User: The target is a polyketide cyclase from Paenibacillaceae.

Target sequence: MATNEYYMPTEWRIKGDIWEVFEICSNFPDYQRWWPSVYLKIDSAGKDLETGGEVYAILSKSKLPYKLRWQSCKTGEQAPHSISLKGTGDLTGHGTWTFQQDGDYVNARFDWYVTADKPLLRYLSPIFKPLFRANHYWAMDRGKESLERELERRRKAGISDPG

Starting minibinder sequence: SEEEILAEFREALREVEEKYLKRKDLSPKKRRMAFLMEVFKLAVKYFEKADAAGFPENAFEAIYRIVKDIVDDFDRNNQ

This is the structural model for those sequences.
Amino acid sequence: MATNEYYMPTEWRIKGDIWEVFEICSNFPDYQRWWPSVYLKIDSAGKDLETGGEVYAILSKSKLPYKLRWQSCKTGEQAPHSISLKGTGDLTGHGTWTFQQDGDYVNARFDWYVTADKPLLRYLSPIFKPLFRANHYWAMDRGKESLERELERRRKAGISDPG
Amino acid sequence: SEEEILAEFREALREVEEKYLKRKDLSPKKRRMAFLMEVFKLAVKYFEKADAAGFPENAFEAIYRIVKDIVDDFDRNNQ
Repeated sequence: MATNEYYMPTEWRIKGDIWEVFEICSNFPDYQRWWPSVYLKIDSAGKDLETGGEVYAILSKSKLPYKLRWQSCKTGEQAPHSISLKGTGDLTGHGTWTFQQDGDYVNARFDWYVTADKPLLRYLSPIFKPLFRANHYWAMDRGKESLERELERRRKAGISDPG
Repeated sequence: SEEEILAEFREALREVEEKYLKRKDLSPKKRRMAFLMEVFKLAVKYFEKADAAGFPENAFEAIYRIVKDIVDDFDRNNQ
């Protein structure tokens, strides 16, 4: 695996309903609202030539002193169990959300296969790879906290659709 | 000058190295991660200084070599 290539799996255990978790994770443009610690700006950027799906231009924050500009596109989904996506730009690769209901909890897994193509990250990956990994997991930890808050917000507002 | 900016960078890195090698309240793994974070912040700062001073093309390589040397030294002394 090249020095600027990463595989970063994440597992979340979330008290809630799989359909609701799937809907929140599947709605990429809404990440800017519920996951603002990481997703600073998300805009529609046209259609993907291969899939015809909507492309989203993303400005994302790092715990480190840099931002990432990249695009994402959903490449497939099987509701409520999986969402596949690809990315291009400062981060290039693909990822998959998978979900399984386990009693009162959803086990959500995100597998991220990515090349860090931002020049600073690409050039310095040989030395800082553990730090860039840690930054990704920091971002995902913020995501778990944010998803839990969003689920609570929906419960209080009566928006939940557990079906 | 490039020489002055890089000399300043090396000195700043030595201070960070000395600081984190003394953090015996942290495990060696945690020391290394904290050290790497501060080193990366300095690398970004000094890359910006080098860019403003007009040596954009070789700044990454120079910063890389200086960082590699200090990280290798840290790793030799971290435990």

Every structure and binding outcome here comes from computation, and none has been measured.

In the binder's second helix, Phe40 touches the target's Leu64, Pro65, Tyr66, Leu124, Phe128, Leu131 and Phe132. With F40Y, would the predicted complex be more or less stable?

Advisor: Far less stable, and no reliable binding arrangement is predicted. Tyrosine adds only a hydroxyl, so the likely problem is fitting a polar group among largely hydrophobic side chains. The starting design remains the running best.

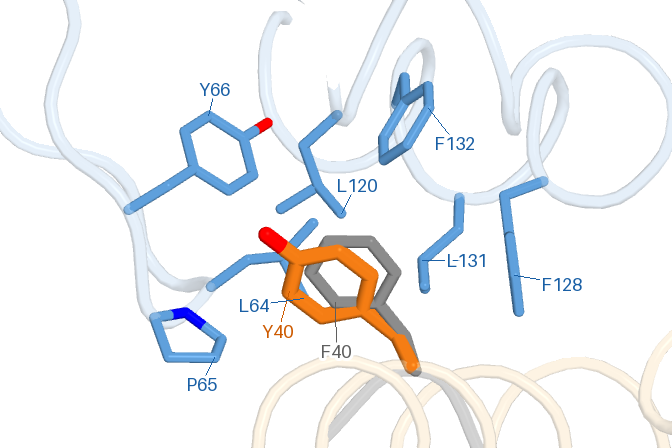
F40Y overlaid on the earlier pose near Leu64, Tyr66, Phe128 and Phe132, with the old side chain gray, the new one orange and target residues blue. Dashes in these pictures mark polar contacts in a single prediction; the description keeps to bonds found in a majority of the models.

User: Binder Leu36 rests against target Phe128, Phe60 meets target Pro119, Leu120 and Tyr123, and Lys68 grazes target Ile127. Is a design with L36V, F60L and K68F predicted to bind more tightly than the running best?

Advisor: No, predicted binding is much weaker, with no dependable pose. Shrinking two hydrophobic side chains could leave gaps, but the substitutions cannot be judged separately.

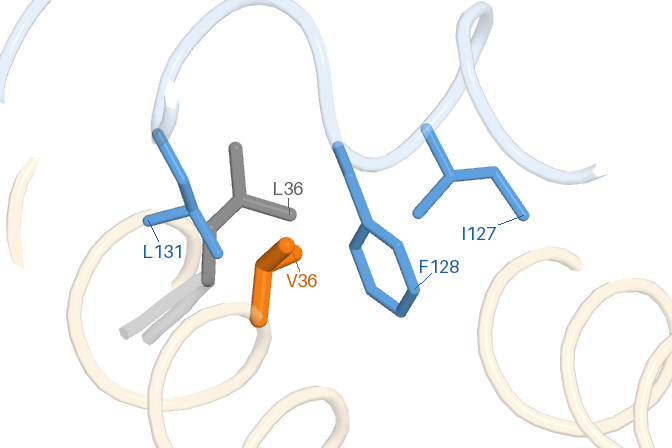
L36V beside target Ile127, Phe128 and Leu131.

User: Val71, in the binder's third helix, contacts target Ile127. Does V71W bring stronger predicted binding?

Advisor: No, predicted binding weakens. Tryptophan still meets Ile127, and binder Leu36 picks up target Leu131, so the contacts don't explain the loss. The large ring finds no new partner and may be awkward to accommodate.

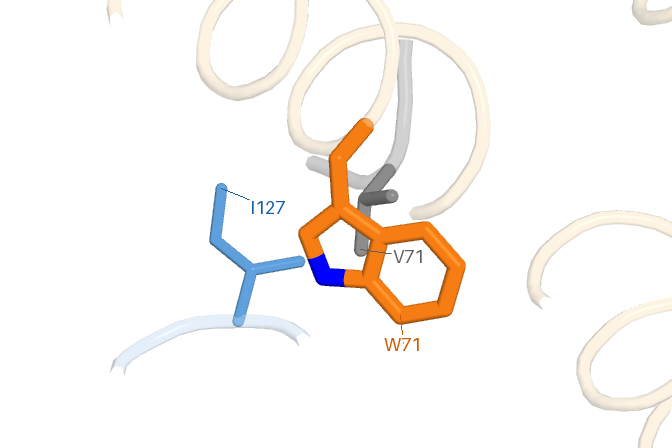
V71W next to target Ile127.

User: Binder Tyr64, on that same helix, lies against target Pro126 and Ile127. Is the Y64F design expected to bind worse than the running best?

Advisor: Yes, it is predicted to be worse. Phenylalanine keeps both neighbors and adds target Tyr123, so lost packing is no explanation. The hydroxyl may suit a partly water-exposed position, though that is a guess.

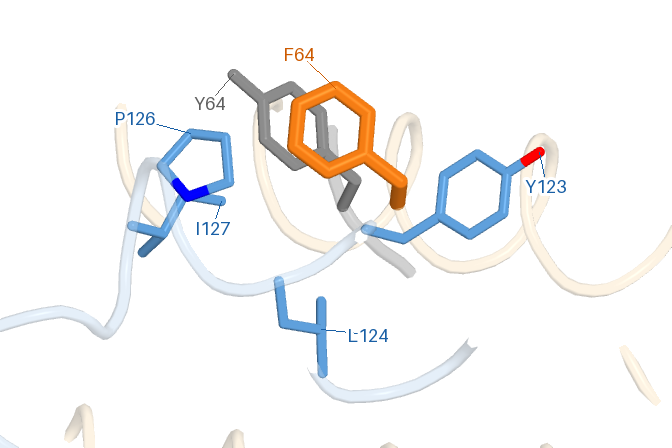
Y64F among target Tyr123, Leu124, Pro126 and Ile127.

User: Val39, in the binder's second helix, touches target Phe128. Is the predicted effect of V39A on affinity enhancing, neutral or detrimental?

Advisor: Enhancing, in the prediction. Alanine still reaches Phe128, and binder Phe47 gains contact with target Leu124. A smaller side chain that also favors helices may let this helix settle more snugly. This design becomes the running best.

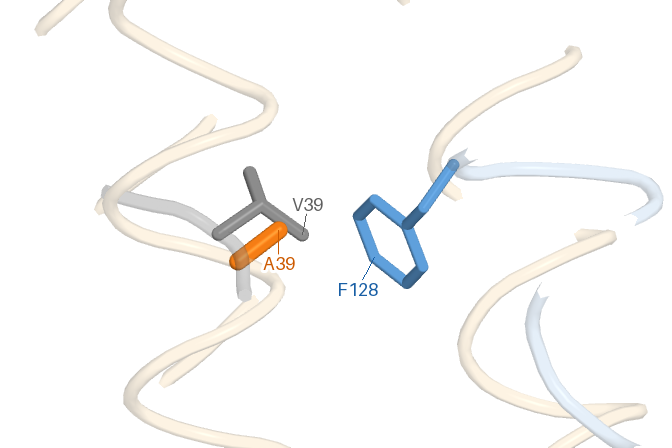
V39A beside target Phe128.

User: Binder Met37 contacts target Leu64 and Leu131, while binder Val67 contacts target Ile127 and Phe128. True or false: with M37I and V67Y, predicted binding is less tight than the running best's.

Advisor: True, it is predicted to be far weaker, and no trustworthy pose emerges. Tyrosine may overcrowd the space that valine fills, although this pair does not isolate that effect.

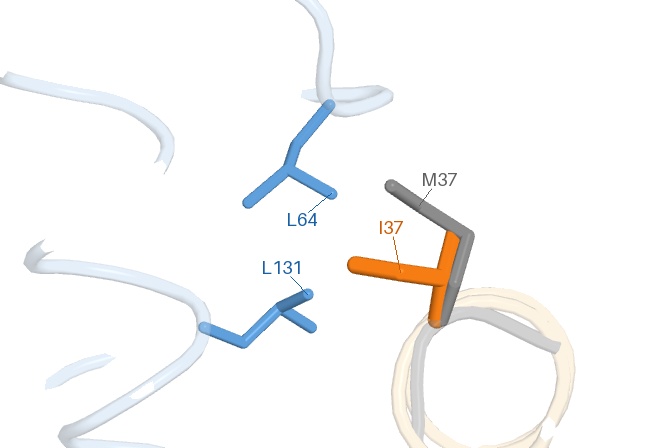
M37I overlaid on the earlier pose, near target Leu64 and Leu131.

User: Binder Leu36 and Ala39 both touch target Phe128, and binder Phe40 sits in the hydrophobic patch that includes target Leu64, Phe128 and Phe132. Would L36S, A39P and F40W together make the modelled complex more or less stable?

Advisor: Much less stable, with no convincing placement in the model. Each substitution is a plausible cause: serine gives up hydrophobic surface, proline disrupts helical hydrogen bonding, and tryptophan needs more room.

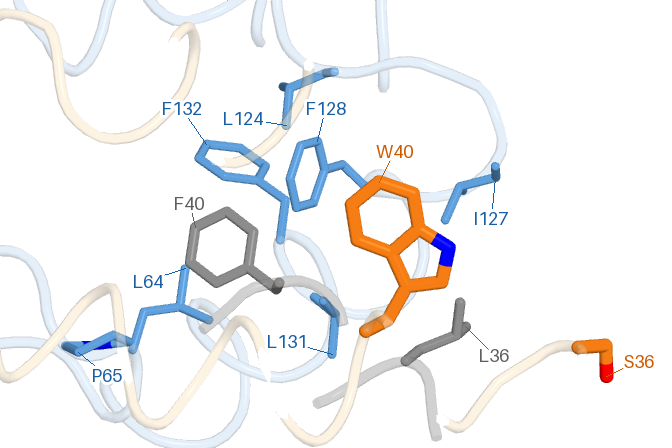
F40W and L36S with target Leu64, Pro65, Phe128, Leu131 and Phe132.

User: Phe47, further along the binder's second helix, leans on target Leu120 and Leu124. Is the F47V design predicted to bind more tightly than the running best?

Advisor: No, predicted binding is weaker. Valine only brushes Leu120 and no longer reaches Leu124, while binder Met33 loses target Leu131. Hydrophobic character alone seems insufficient here without the ring's reach.

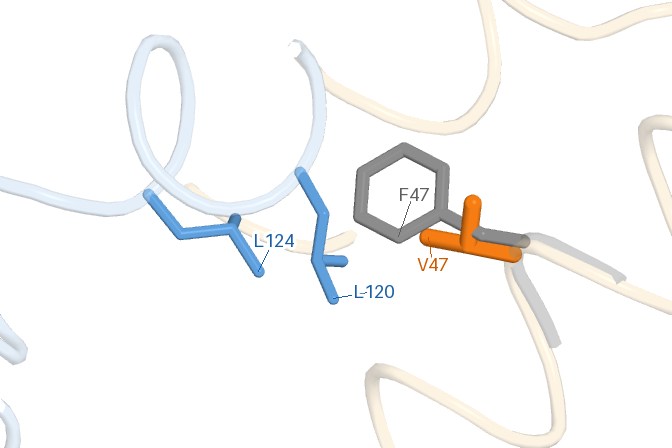
F47V near target Leu120 and Leu124.

User: Binder Ala39 touches target Phe128, while binder Val71 meets target Ile127 and Lys68 skims it. Do A39Y, K68L and V71L bring stronger computed binding?

Advisor: No, computed binding weakens greatly, and the binder has no well-defined position. Bulk at 39 would run against the earlier gain from alanine, but the other substitutions could contribute. The V39A design stays the running best.

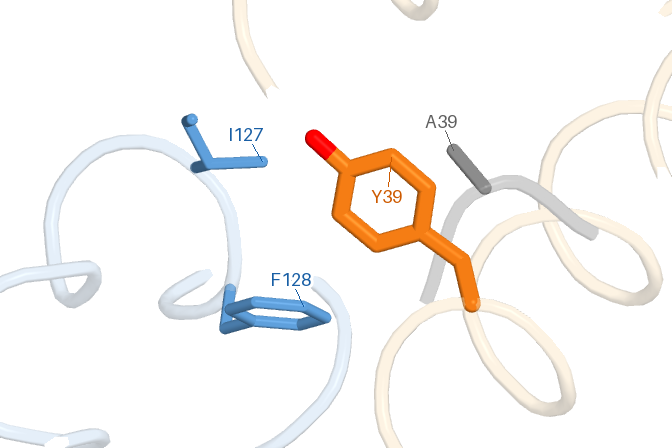
A39Y beside target Ile127 and Phe128.

User: Binder Leu36 still rests on target Phe128. Is L36V alone expected to bind worse than the running best?

Advisor: Yes, the prediction is worse. Valine keeps Phe128, but binder Ala39 loses it, and binder Met33 loses target Pro130 and Leu131. Elsewhere, target Tyr123 gains a contact from binder Phe47 and a hydrogen bond from binder Glu57, evidently without compensating. A short, branched side chain probably supports the packing around 36 less well.

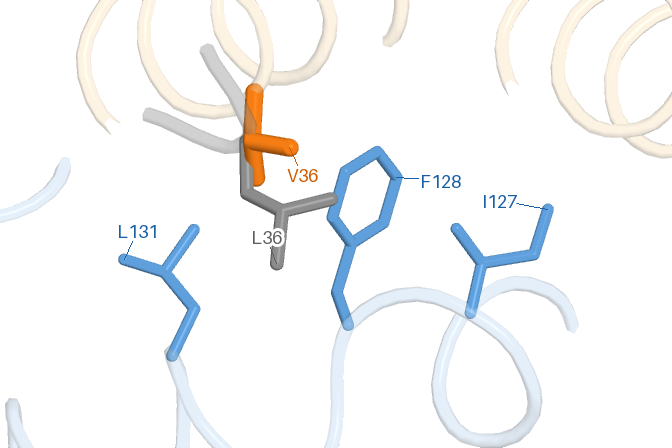
L36V with target Ile127, Phe128 and Leu131.

User: Arg14, in the binder's first helix, has no lasting target contact. Binder Met33 touches target Pro130 and Leu131, and Leu36 touches target Phe128. Are R14K, M33N and L36M together predicted to be enhancing, neutral or detrimental?

Advisor: They are predicted to enhance affinity, giving a new running best. Met36 keeps Phe128, while neither Lys14 nor Asn33 holds a steady contact. Binder Phe47 gains target Tyr123, and binder Glu57 hydrogen-bonds to it. Binder Ala39, Phe40 and Val71 lose target Phe128, Leu120 and Ile127, respectively.

Flexible methionine may fit Phe128 better, but no substitution can be credited alone. The Tyr123 contacts also appeared with L36V, so they are not a sufficient explanation.

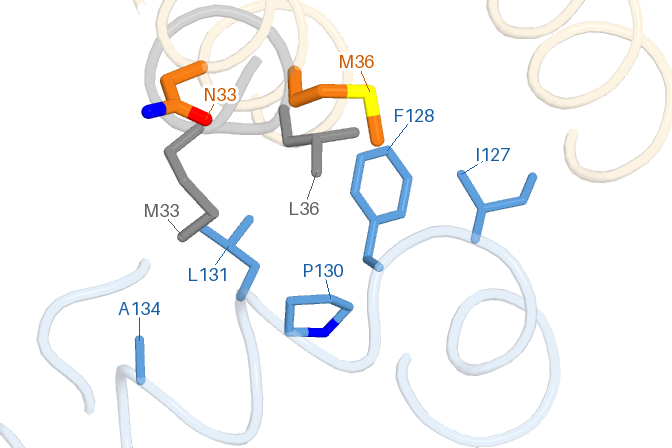
L36M and M33N near target Ile127, Phe128, Pro130, Leu131 and Ala134.

User: Binder Met36 now contacts target Phe128. In the binder's third helix, Glu57 hydrogen-bonds to target Tyr123, and Phe60 meets target Pro119 and Tyr123. True or false: M36L, E57P and F60Y give less tight predicted binding than the running best.

Advisor: False, predicted binding is roughly equal, and the running best stands. Leu36 and Tyr60 keep their predecessors' partners, and binder Phe40 regains target Leu120. Pro57 cannot make the hydrogen bond and only grazes Tyr123. That bond may be dispensable, or gains and losses may cancel.

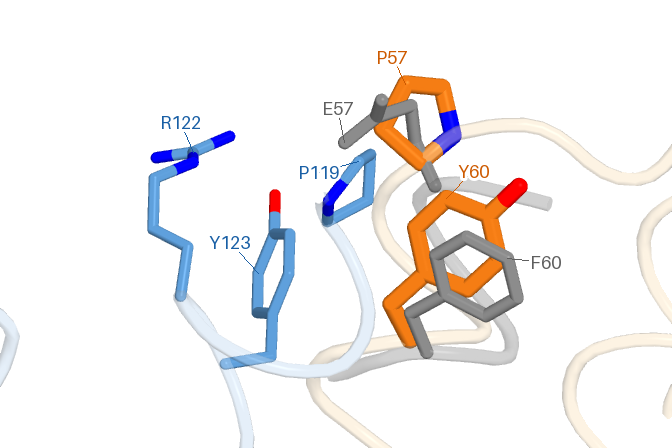
F60Y and E57P beside target Pro119, Arg122 and Tyr123.

User: Val44, in the binder's second helix, touches target Pro65 and Leu120, and binder Phe60 touches target Pro119 and Tyr123. Would V44A with F60Y make the predicted complex more or less stable?

Advisor: More stable, so this design becomes the running best. Ala44 keeps Leu120 but gives up Pro65, Tyr60 keeps both partners, and binder Phe40 gains target Leu120. Alanine may allow a closer approach, while tyrosine preserves aromatic packing. Either substitution, or both, could account for the predicted gain.

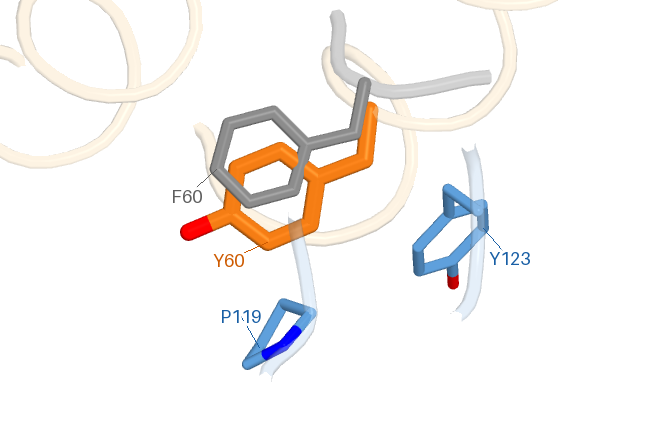
F60Y against target Pro119 and Tyr123.

User: Binder Phe40 occupies its hydrophobic patch, and binder Lys41 lies against target Pro65. In the running best, binder Glu57 forms a salt bridge with target Arg122 as well as its hydrogen bond to Tyr123. Is a design with F40Y, K41H and E57K predicted to bind more tightly?

Advisor: No, predicted binding is weaker. Tyr40 stays in the patch but loses target Leu124, and His41 keeps Pro65. Lys57 loses both polar interactions, just brushes Tyr123 and brings a positive charge toward Arg122. The charge reversal and the hydroxyl at 40 are both plausible costs, and F40Y already fared badly alone.

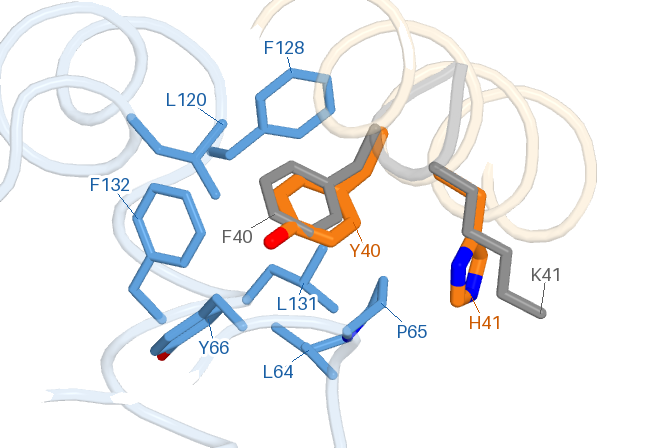
F40Y and K41H among target Leu64, Pro65, Tyr66, Phe128 and Phe132.

User: Binder Met37 now touches only target Leu64. Does M37I alone bring stronger predicted binding?

Advisor: No, predicted binding about matches the running best, which is retained. Isoleucine leaves Leu64 and lightly touches target Leu131, suggesting a tolerant position. That makes V67Y the likelier cause of the earlier pair's decline, though the surrounding binder has changed since.

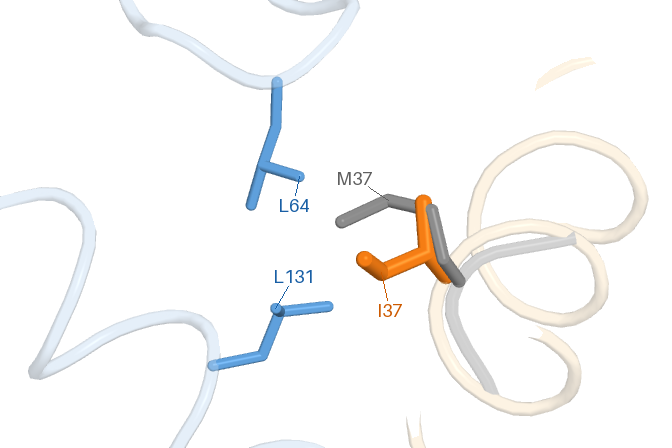
M37I near target Leu64 and Leu131.

User: Binder Phe47 now spans target Pro119, Leu120, Tyr123 and Leu124, and binder Tyr64 meets target Leu124, Pro126 and Ile127. Is a design with F47L and Y64F expected to bind worse than the running best?

Advisor: Yes, it is predicted to be far worse. Leu47 makes only glancing contact with Leu120 and Leu124, while Phe64 keeps tyrosine's partners. Binder Glu57 loses its hydrogen bond to Tyr123, and binder Ala39 regains target Phe128. Removing the ring at 47 and the hydroxyl at 64 each hurt separately, so both probably contribute.

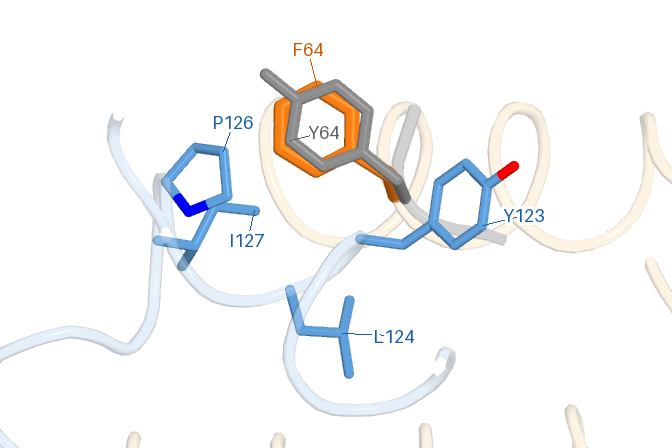
Y64F with target Tyr123, Leu124, Pro126 and Ile127.

User: Binder Phe47 has those same partners, and binder Val67 sits against target Ile127 and Phe128. Are F47K and V67N together predicted to be enhancing, neutral or detrimental?

Advisor: Strongly detrimental in the prediction, with no credible bound pose. Both put polar groups against hydrophobic surface, which probably sheds water without forming replacement bonds. Their separate shares are unknown.

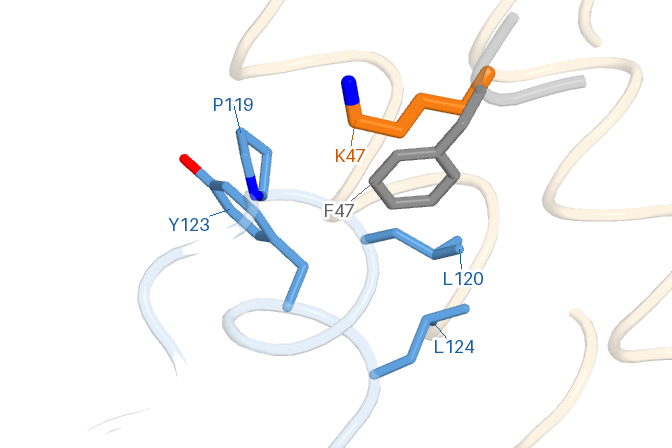
F47K overlaid on the earlier pose, near target Pro119, Leu120, Tyr123 and Leu124.

User: Which design is best overall, and what does this target want from a binder?

Advisor: The best carries R14K, M33N, L36M, V39A, V44A and F60Y. It is predicted to bind far better than the starting design, and its modelled interface is confident.

Its sequence is: SEEEILAEFREALKEVEEKYLKRKDLSPKKRRNAFMMEAFKLAAKYFEKADAAGFPENAYEAIYRIVKDIVDDFDRNNQ

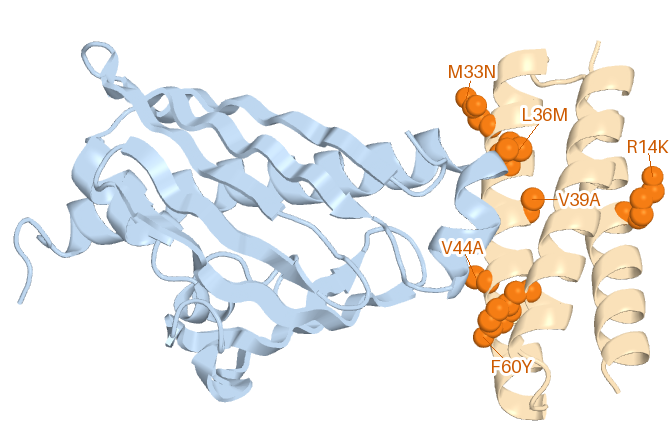
The whole final complex, with the target pale blue, the binder pale orange and side chains that differ from the start as orange spheres.

The predictions favor a largely hydrophobic face formed by the binder's second and third helices. Phenylalanine at 40 fills the patch between the target's Leu64 to Tyr66 stretch and its Leu120 to Phe132 region, and phenylalanine at 47 covers target Pro119, Leu120, Tyr123 and Leu124. Binder position 64 prefers tyrosine to phenylalanine, and 60 takes either ring.

Around these, the predictions favor methionine or leucine at binder position 36, alanine at 39 and, less certainly, alanine at 44 and valine at 67. Position 37 accepts methionine or isoleucine. Glutamate at 57 complements target Arg122 and Tyr123, though it may not be essential.

They disfavor tyrosine at binder position 40, smaller side chains at 47, valine at 36 and tryptophan at 71. On evidence from combined substitutions only, they also discourage proline or bulk at 39, bulky or polar residues at 67, and a positive charge at 47 or 57.